Reshaping a nanobody against a Treponema protein

Our starting design is a 116-residue nanobody that sits against the helices of a putative Se/S carrier protein-like domain-containing protein from Treponema. Every structure and binding outcome here is computed, not measured.

Target: MKEYLITFHTHYDSLVCMRAVNKTDNAKTGELTAKLVPVPRSVSSSCGTALKLIFKEGLAFDKDYFSQFDYDAFYYLSEDGKYVEV

Starting design: EVQLVESGGGLVQAGGSLRLFCAASGFTVSKNFMAWLRQAPGKRREWVALIDDDGELLYADSVKDRFTISRDNAKNTVSLQMNSLKPEDTAIYFCARISLSSSGLWGQGTQVTVSS

Here is the predicted structure of the unmutated complex.
Amino acid sequence: MKEYLITFHTHYDSLVCMRAVNKTDNAKTGELTAKLVPVPRSVSSSCGTALKLIFKEGLAFDKDYFSQFDYDAFYYLSEDGKYVEV
Amino acid sequence: EVQLVESGGGLVQAGGSLRLFCAASGFTVSKNFMAWLRQAPGKRREWVALIDDDGELLYADSVKDRFTISRDNAKNTVSLQMNSLKPEDTAIYFCARISLSSSGLWGQGTQVTVSS
């Protein structure tokens, strides 16, 4: 499983993105899961909502798909449990 | 080719109403995730209203209870009814299709100006 985290400028941006991702074919088949989580403190000292994405192995990640949602930043969860900006 | 064209913008007094229209070509609005955004000078573009392919709605708190997004499947249009307009609603309004598989699509926008 590969895990990513997306931060946004507003709560509404995160809701729009989550609603769209959950309608994709990959989400409908369970190959991709997306849920809102509090922004981890290791990522930002500001409070807020982030979108956690979990991909099954072998599923291609296309960061460019997300450019339409005006996100703040993308992070990959490394094997040692740290979020690394991508 | 796919295209979105906004119309219905203009000058209106505070407290007034205006209805925006978005004509789609090259695809059907009823099977797509459609939205309105707006951008005031010097500000970030913001999501205003959304209607998904199941007809479920989402509104920004700043416009909730004043704005209504709807679609007309026969005319292949999306509209935004804006009531109780305030000067802070002054912006260029954009119609958008949110993609579920590729990049999104949006039009060139229509200006809405609300005078005090």

Numbering runs sequentially along each chain, not by an antibody scheme. The binder's F33, W47, L50 and L58 rest along the target helix that carries V16 and A20, while its CDR2 aspartates D52, D53 and D54 pair with the target's K23. CDR3 reaches across to the target's Y65, Q68 and F69. Each mutant is built on the running best and compared with it.

If we introduce S99→R, S102→R and S103→P into CDR3, the prediction is looser binding. The backbones of S99 and S102 originally hydrogen-bond to the target's Q68, and S99 also to Y65. The mutant has no reliable placement, and we cannot separate the effects of two long cations from that of a rigid proline.

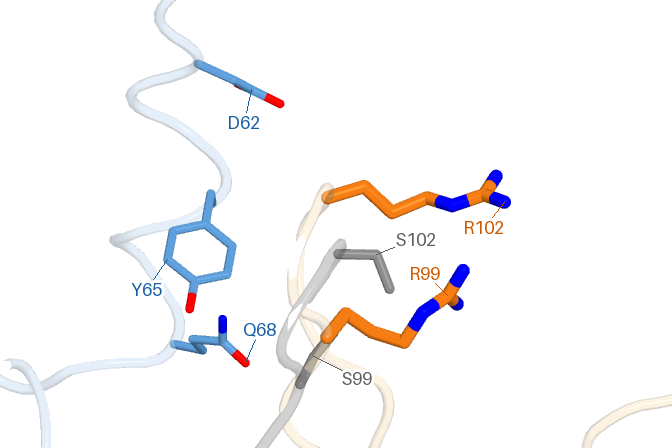
S99→R and S102→R near the target's D62, Y65 and Q68, with old side chains gray, new ones orange and target residues blue. These views use one predicted model apiece and draw its polar contacts as dashes; only those that persist from model to model count as bonds in the text.

Adding S102→W to the binder should make binding much weaker. The serine's backbone bonds to the target's Q68, whereas the tryptophan mutant finds no dependable pose. A bulky ring may keep the loop from lying close enough.

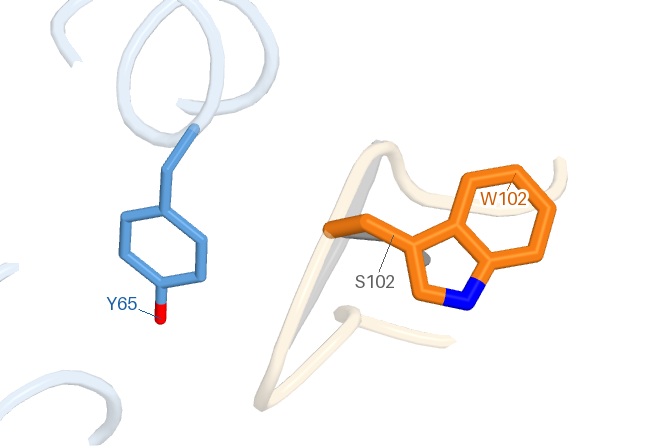
S102→W beside the target's Y65.

Model output for I98→L, S102→P and G104→E: severely impaired binding. Beforehand, I98 rests on the target's F69, and S102 and G104 make backbone bonds to Q68. Afterwards, the docking is uncertain. Proline lacks a backbone NH and glutamate is less flexible than glycine, so either could disturb the loop, though neither is tested alone.

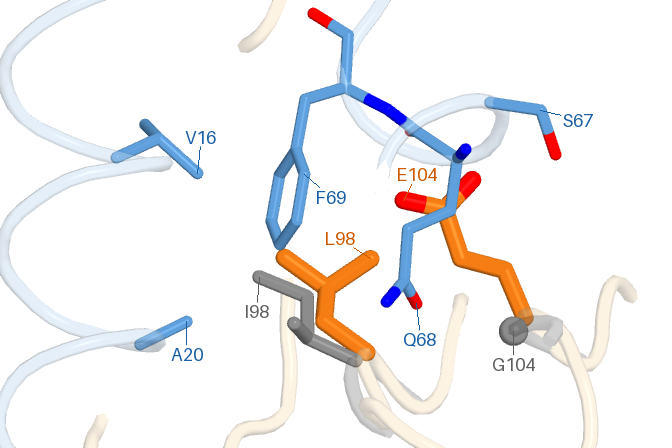
I98→L and G104→E laid onto the earlier pose, with the target's V16, A20, S67, Q68 and F69.

With D53→Y, predicted affinity for the target falls. An aromatic ring replaces a CDR2 carboxylate that forms a salt bridge with the target's K23, and the pose becomes unreliable. Either the lost charge or the added bulk could be responsible.

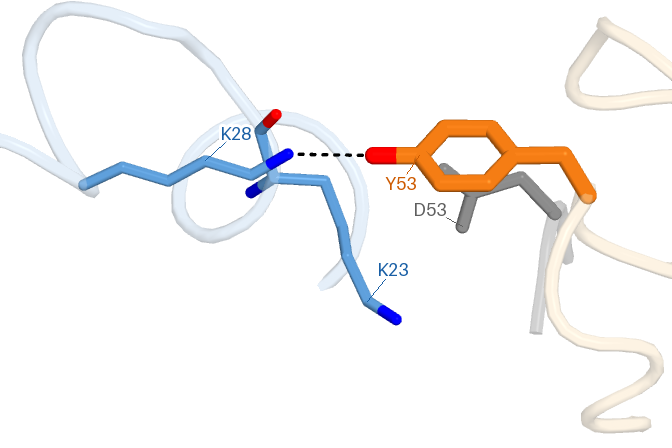
D53→Y near the target's K23 and K28.

If we introduce D53→G, we expect roughly steady binding. Glycine gives up the same salt bridge and makes no lasting target contact. That bridge therefore looks dispensable, perhaps because the binder's D52 and D54 also serve the target's K23, and tyrosine's trouble is more likely its bulk.

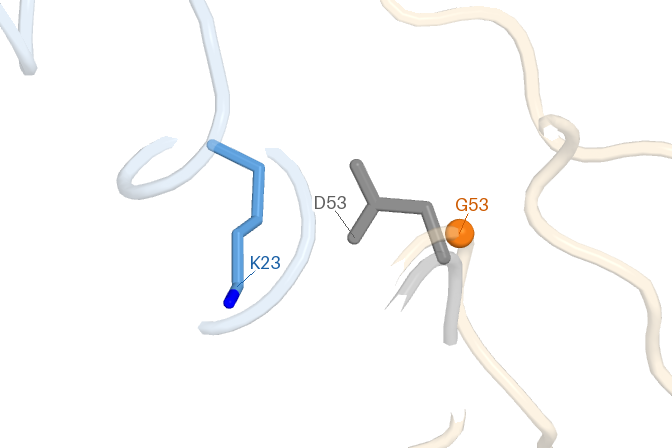
D53→G beside the target's K23.

Adding L100→R should make binding weaker. This CDR3 leucine lies against the target's A20 and K23, and with arginine the model cannot settle on a pose. A positive charge is plausibly a poor neighbor for a methyl group and a lysine.

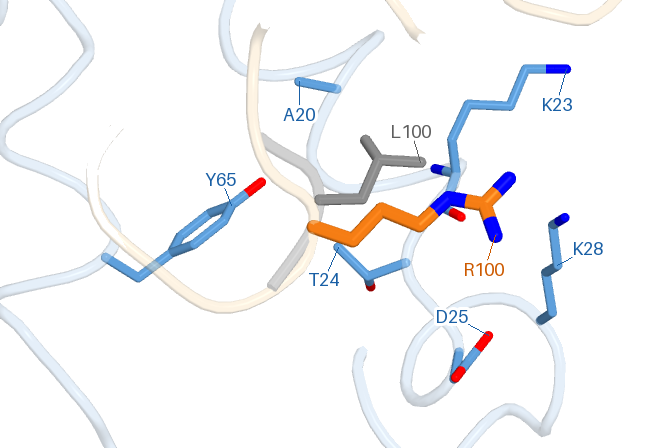
L100→R among the target's A20, K23, T24, D25, K28 and Y65.

Model output for L100→S: impaired binding. Leucine's contacts with the target's A20 and K23 again give way to an uncertain placement. Serine is small and uncharged, so the two mutants together suggest that this spot needs nonpolar surface.

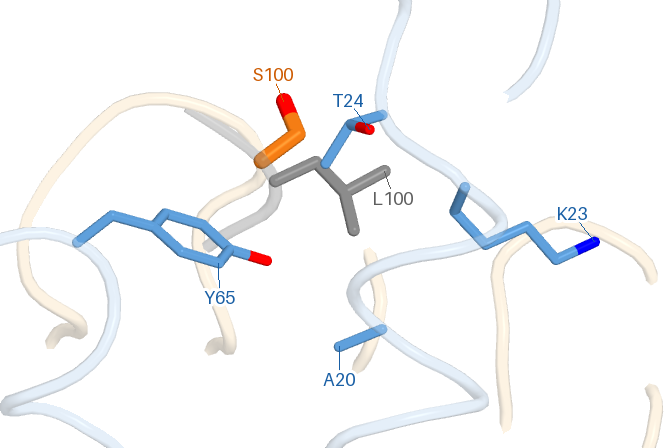
L100→S near the target's A20, K23, T24 and Y65.

With D52→E, D53→Y and S99→Q, predicted affinity falls sharply. In the running best, D52 bridges the target's R19 and K23, D53 pairs with K23, and S99 bonds to Y65 and Q68. The mutant cannot be positioned reliably. The drop exceeds that of D53→Y alone, implicating at least one of the two other, lengthened side chains.

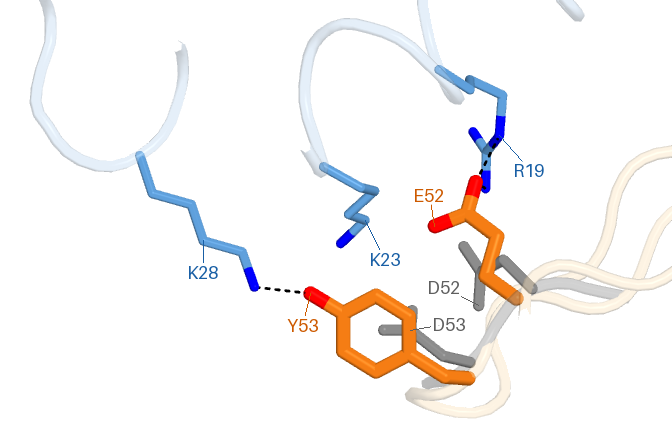
D52→E and D53→Y near the target's R19, K23 and K28.

If we introduce S103→T, the model shows essentially steady binding. This CDR3 serine only grazes the target's Q68, and threonine just brushes D64, S67 and Q68. The extra methyl group apparently finds little to grip.

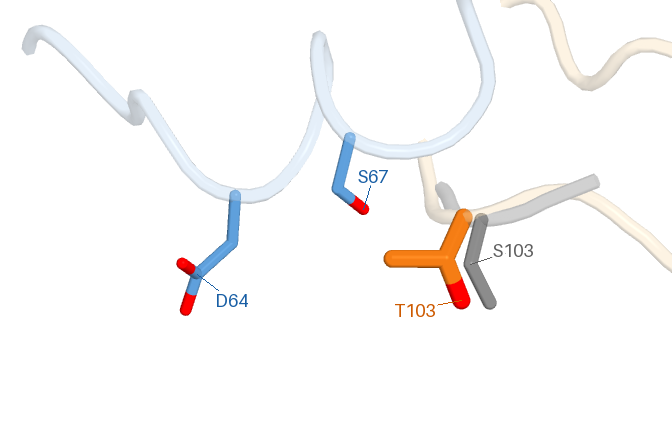
S103→T near the target's D64 and S67.

Adding Y59→F should leave binding about the same. Both rings make only glancing contact from CDR2 with the target's Y12, so the hydroxyl seems unimportant. The binder's R44 gains contact with the target's D70, without evident benefit.

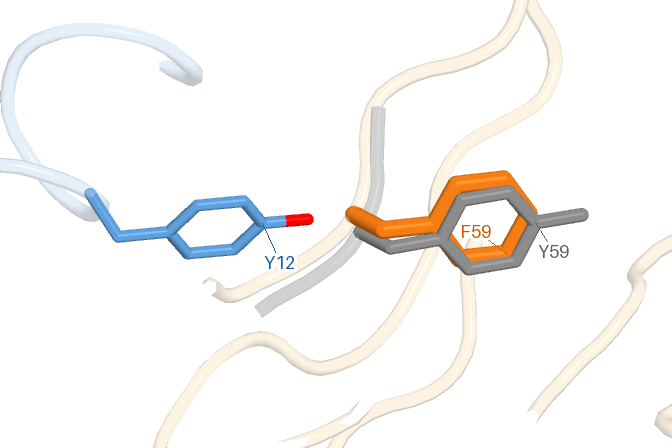
Y59→F beside the target's Y12.

Model output for S103→V: practically unaltered binding. Where serine skims the target's Q68, valine skims D64 and Q68. Polar and nonpolar side chains fare alike, as we might expect at the rim of an interface.

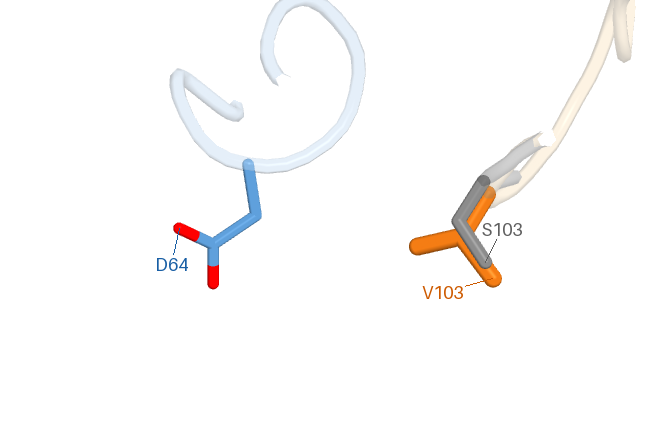
S103→V near the target's D64.

With L57→F, S99→T and L100→M, computed affinity falls. Originally L57 is marginally in touch with the target's R19, S99 bonds to Y65 and Q68, and L100 leans on A20 and K23. Although all three replacements are fairly conservative, no trustworthy pose emerges, and we cannot single out a cause.

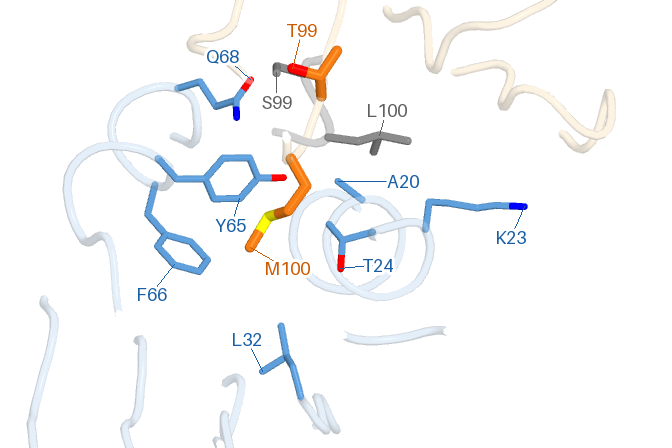
L100→M and S99→T among the target's A20, K23, T24, L32, Y65, F66 and Q68.

If we introduce F33→E, L50→K and S101→E, the prediction is far looser binding. F33 in CDR1 normally covers the target's R19, A20 and K23, L50 meets V16, and S101 grazes Y65. The mutant has no convincing placement. Burying charges against valine and alanine is probably costly, though the replacements are not isolated.

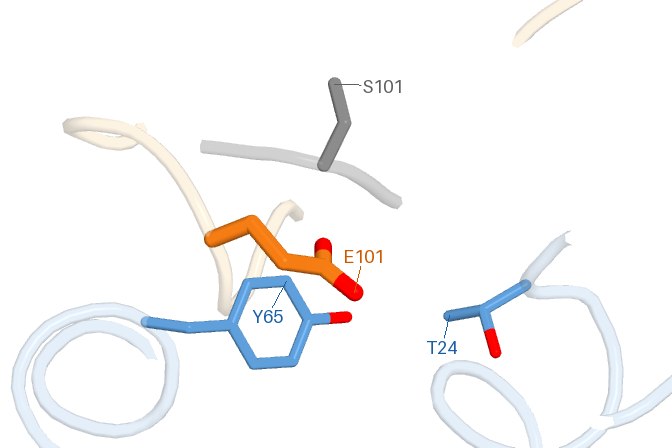
S101→E laid onto the earlier pose, near the target's T24 and Y65.

Adding Y59→M should make binding tighter. Methionine is slimmer and more flexible than either ring tried here, but it touches the target's Y12 as lightly as tyrosine does, so the contacts do not explain the gain. This mutant becomes the running best.

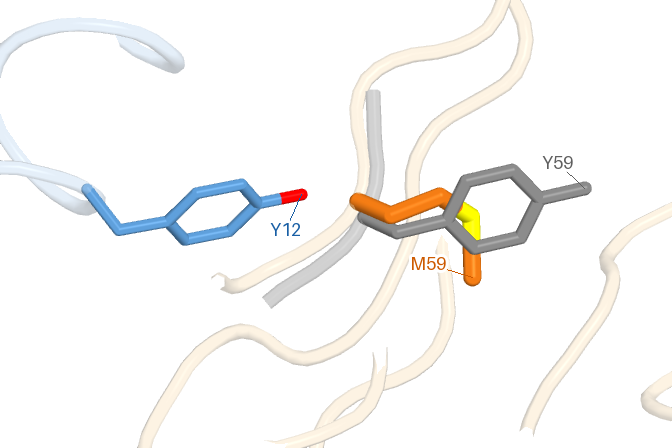
Y59→M beside the target's Y12.

Model output for L100→V: impaired binding. The shorter side chain trades the target's A20 and K23 for T24. The binder's L50, whose hold on the target's V16 has loosened in the running best, regains it, but D52 loses its salt bridge to K23. Nonpolar character alone is apparently not enough, and we keep only Y59→M.

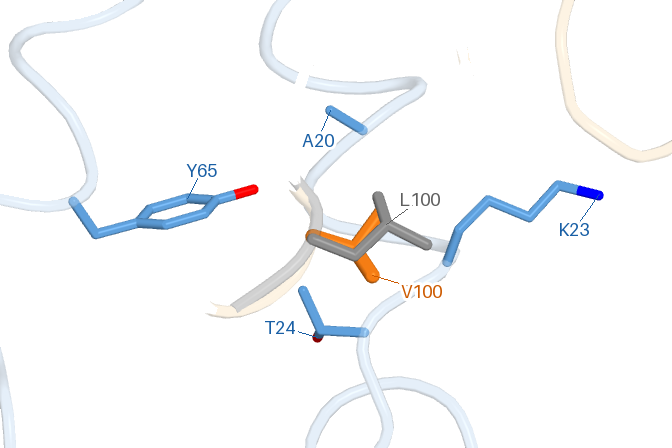
L100→V near the target's A20, K23, T24 and Y65.

With F33→L, L50→I and L100→V, predicted affinity rises. L33 keeps phenylalanine's contacts with the target's A20 and K23 but drops R19. I50 sits firmly on the target's V16, which leucine only brushes. V100 lies against the target's K23 and T24 rather than A20 and K23, and the binder's D52 now also nestles against K23. Since valine alone does worse, one or both companions must matter, perhaps by letting the nonpolar patch settle differently. All three join Y59→M in the running best.

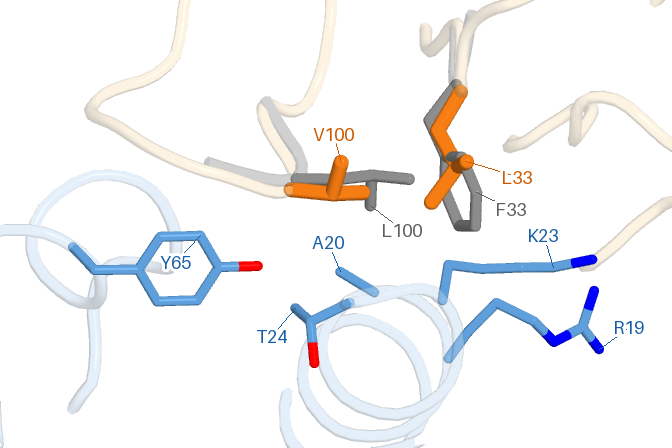
L100→V and F33→L among the target's R19, A20, K23, T24 and Y65.

If we introduce S101→F, we expect tighter binding. Serine hardly reaches the target's Y65, whereas the ring lies against T24 and N26. Elsewhere, the binder's R44 gains a salt bridge to the target's D70, its L58 meets R19, and its A60 makes a backbone bond to Y12. Meanwhile L33 and V100 let go of the target's K23, and S99 loses its bond to Y65. The ring probably adds buried surface and slightly reseats the binder. We carry it forward.

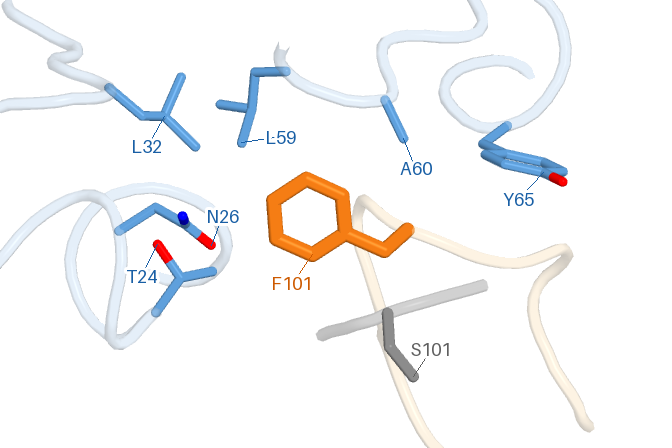
S101→F among the target's T24, N26, L32, L59, A60 and Y65.

The best design overall combines F33→L, L50→I, Y59→M, L100→V and S101→F. It is predicted to bind far better than the start, with moderate confidence in the modelled interface.

Final design: EVQLVESGGGLVQAGGSLRLFCAASGFTVSKNLMAWLRQAPGKRREWVAIIDDDGELLMADSVKDRFTISRDNAKNTVSLQMNSLKPEDTAIYFCARISVFSSGLWGQGTQVTVSS

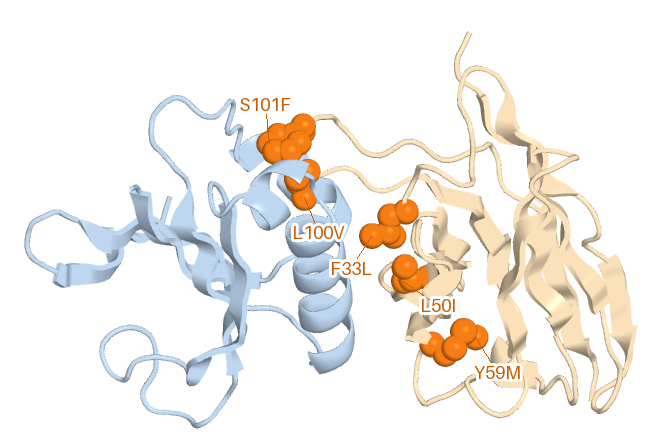
The final complex, with the target pale blue, the binder pale orange and the replaced side chains as orange spheres.

For this target, the predictions favor a nonpolar core. The binder's L33, W47, I50 and L58 cover the helix from Y12 to A20, its I98 meets F69, and its V100 ends up among A20, V21, F66 and F69. Valine is favored there only alongside the replacements at 33 and 50. An aromatic ring at binder position 101 extends coverage to the target's T24 and N26, and methionine is preferred at 59.

Around that core, the favored design keeps aspartates at 52 and 54 facing the target's K23, with D52 also reaching R19, and R44 opposite the target's D70. Small serines at 99 and 102 hold the CDR3 backbone against the target's Q68. Binder position 53 tolerates glycine, and 103 accepts threonine or valine. The predictions argue against tyrosine at 53, tryptophan at 102, arginine or serine at 100 and, less certainly, charges in the nonpolar patch or prolines at 102 and 103.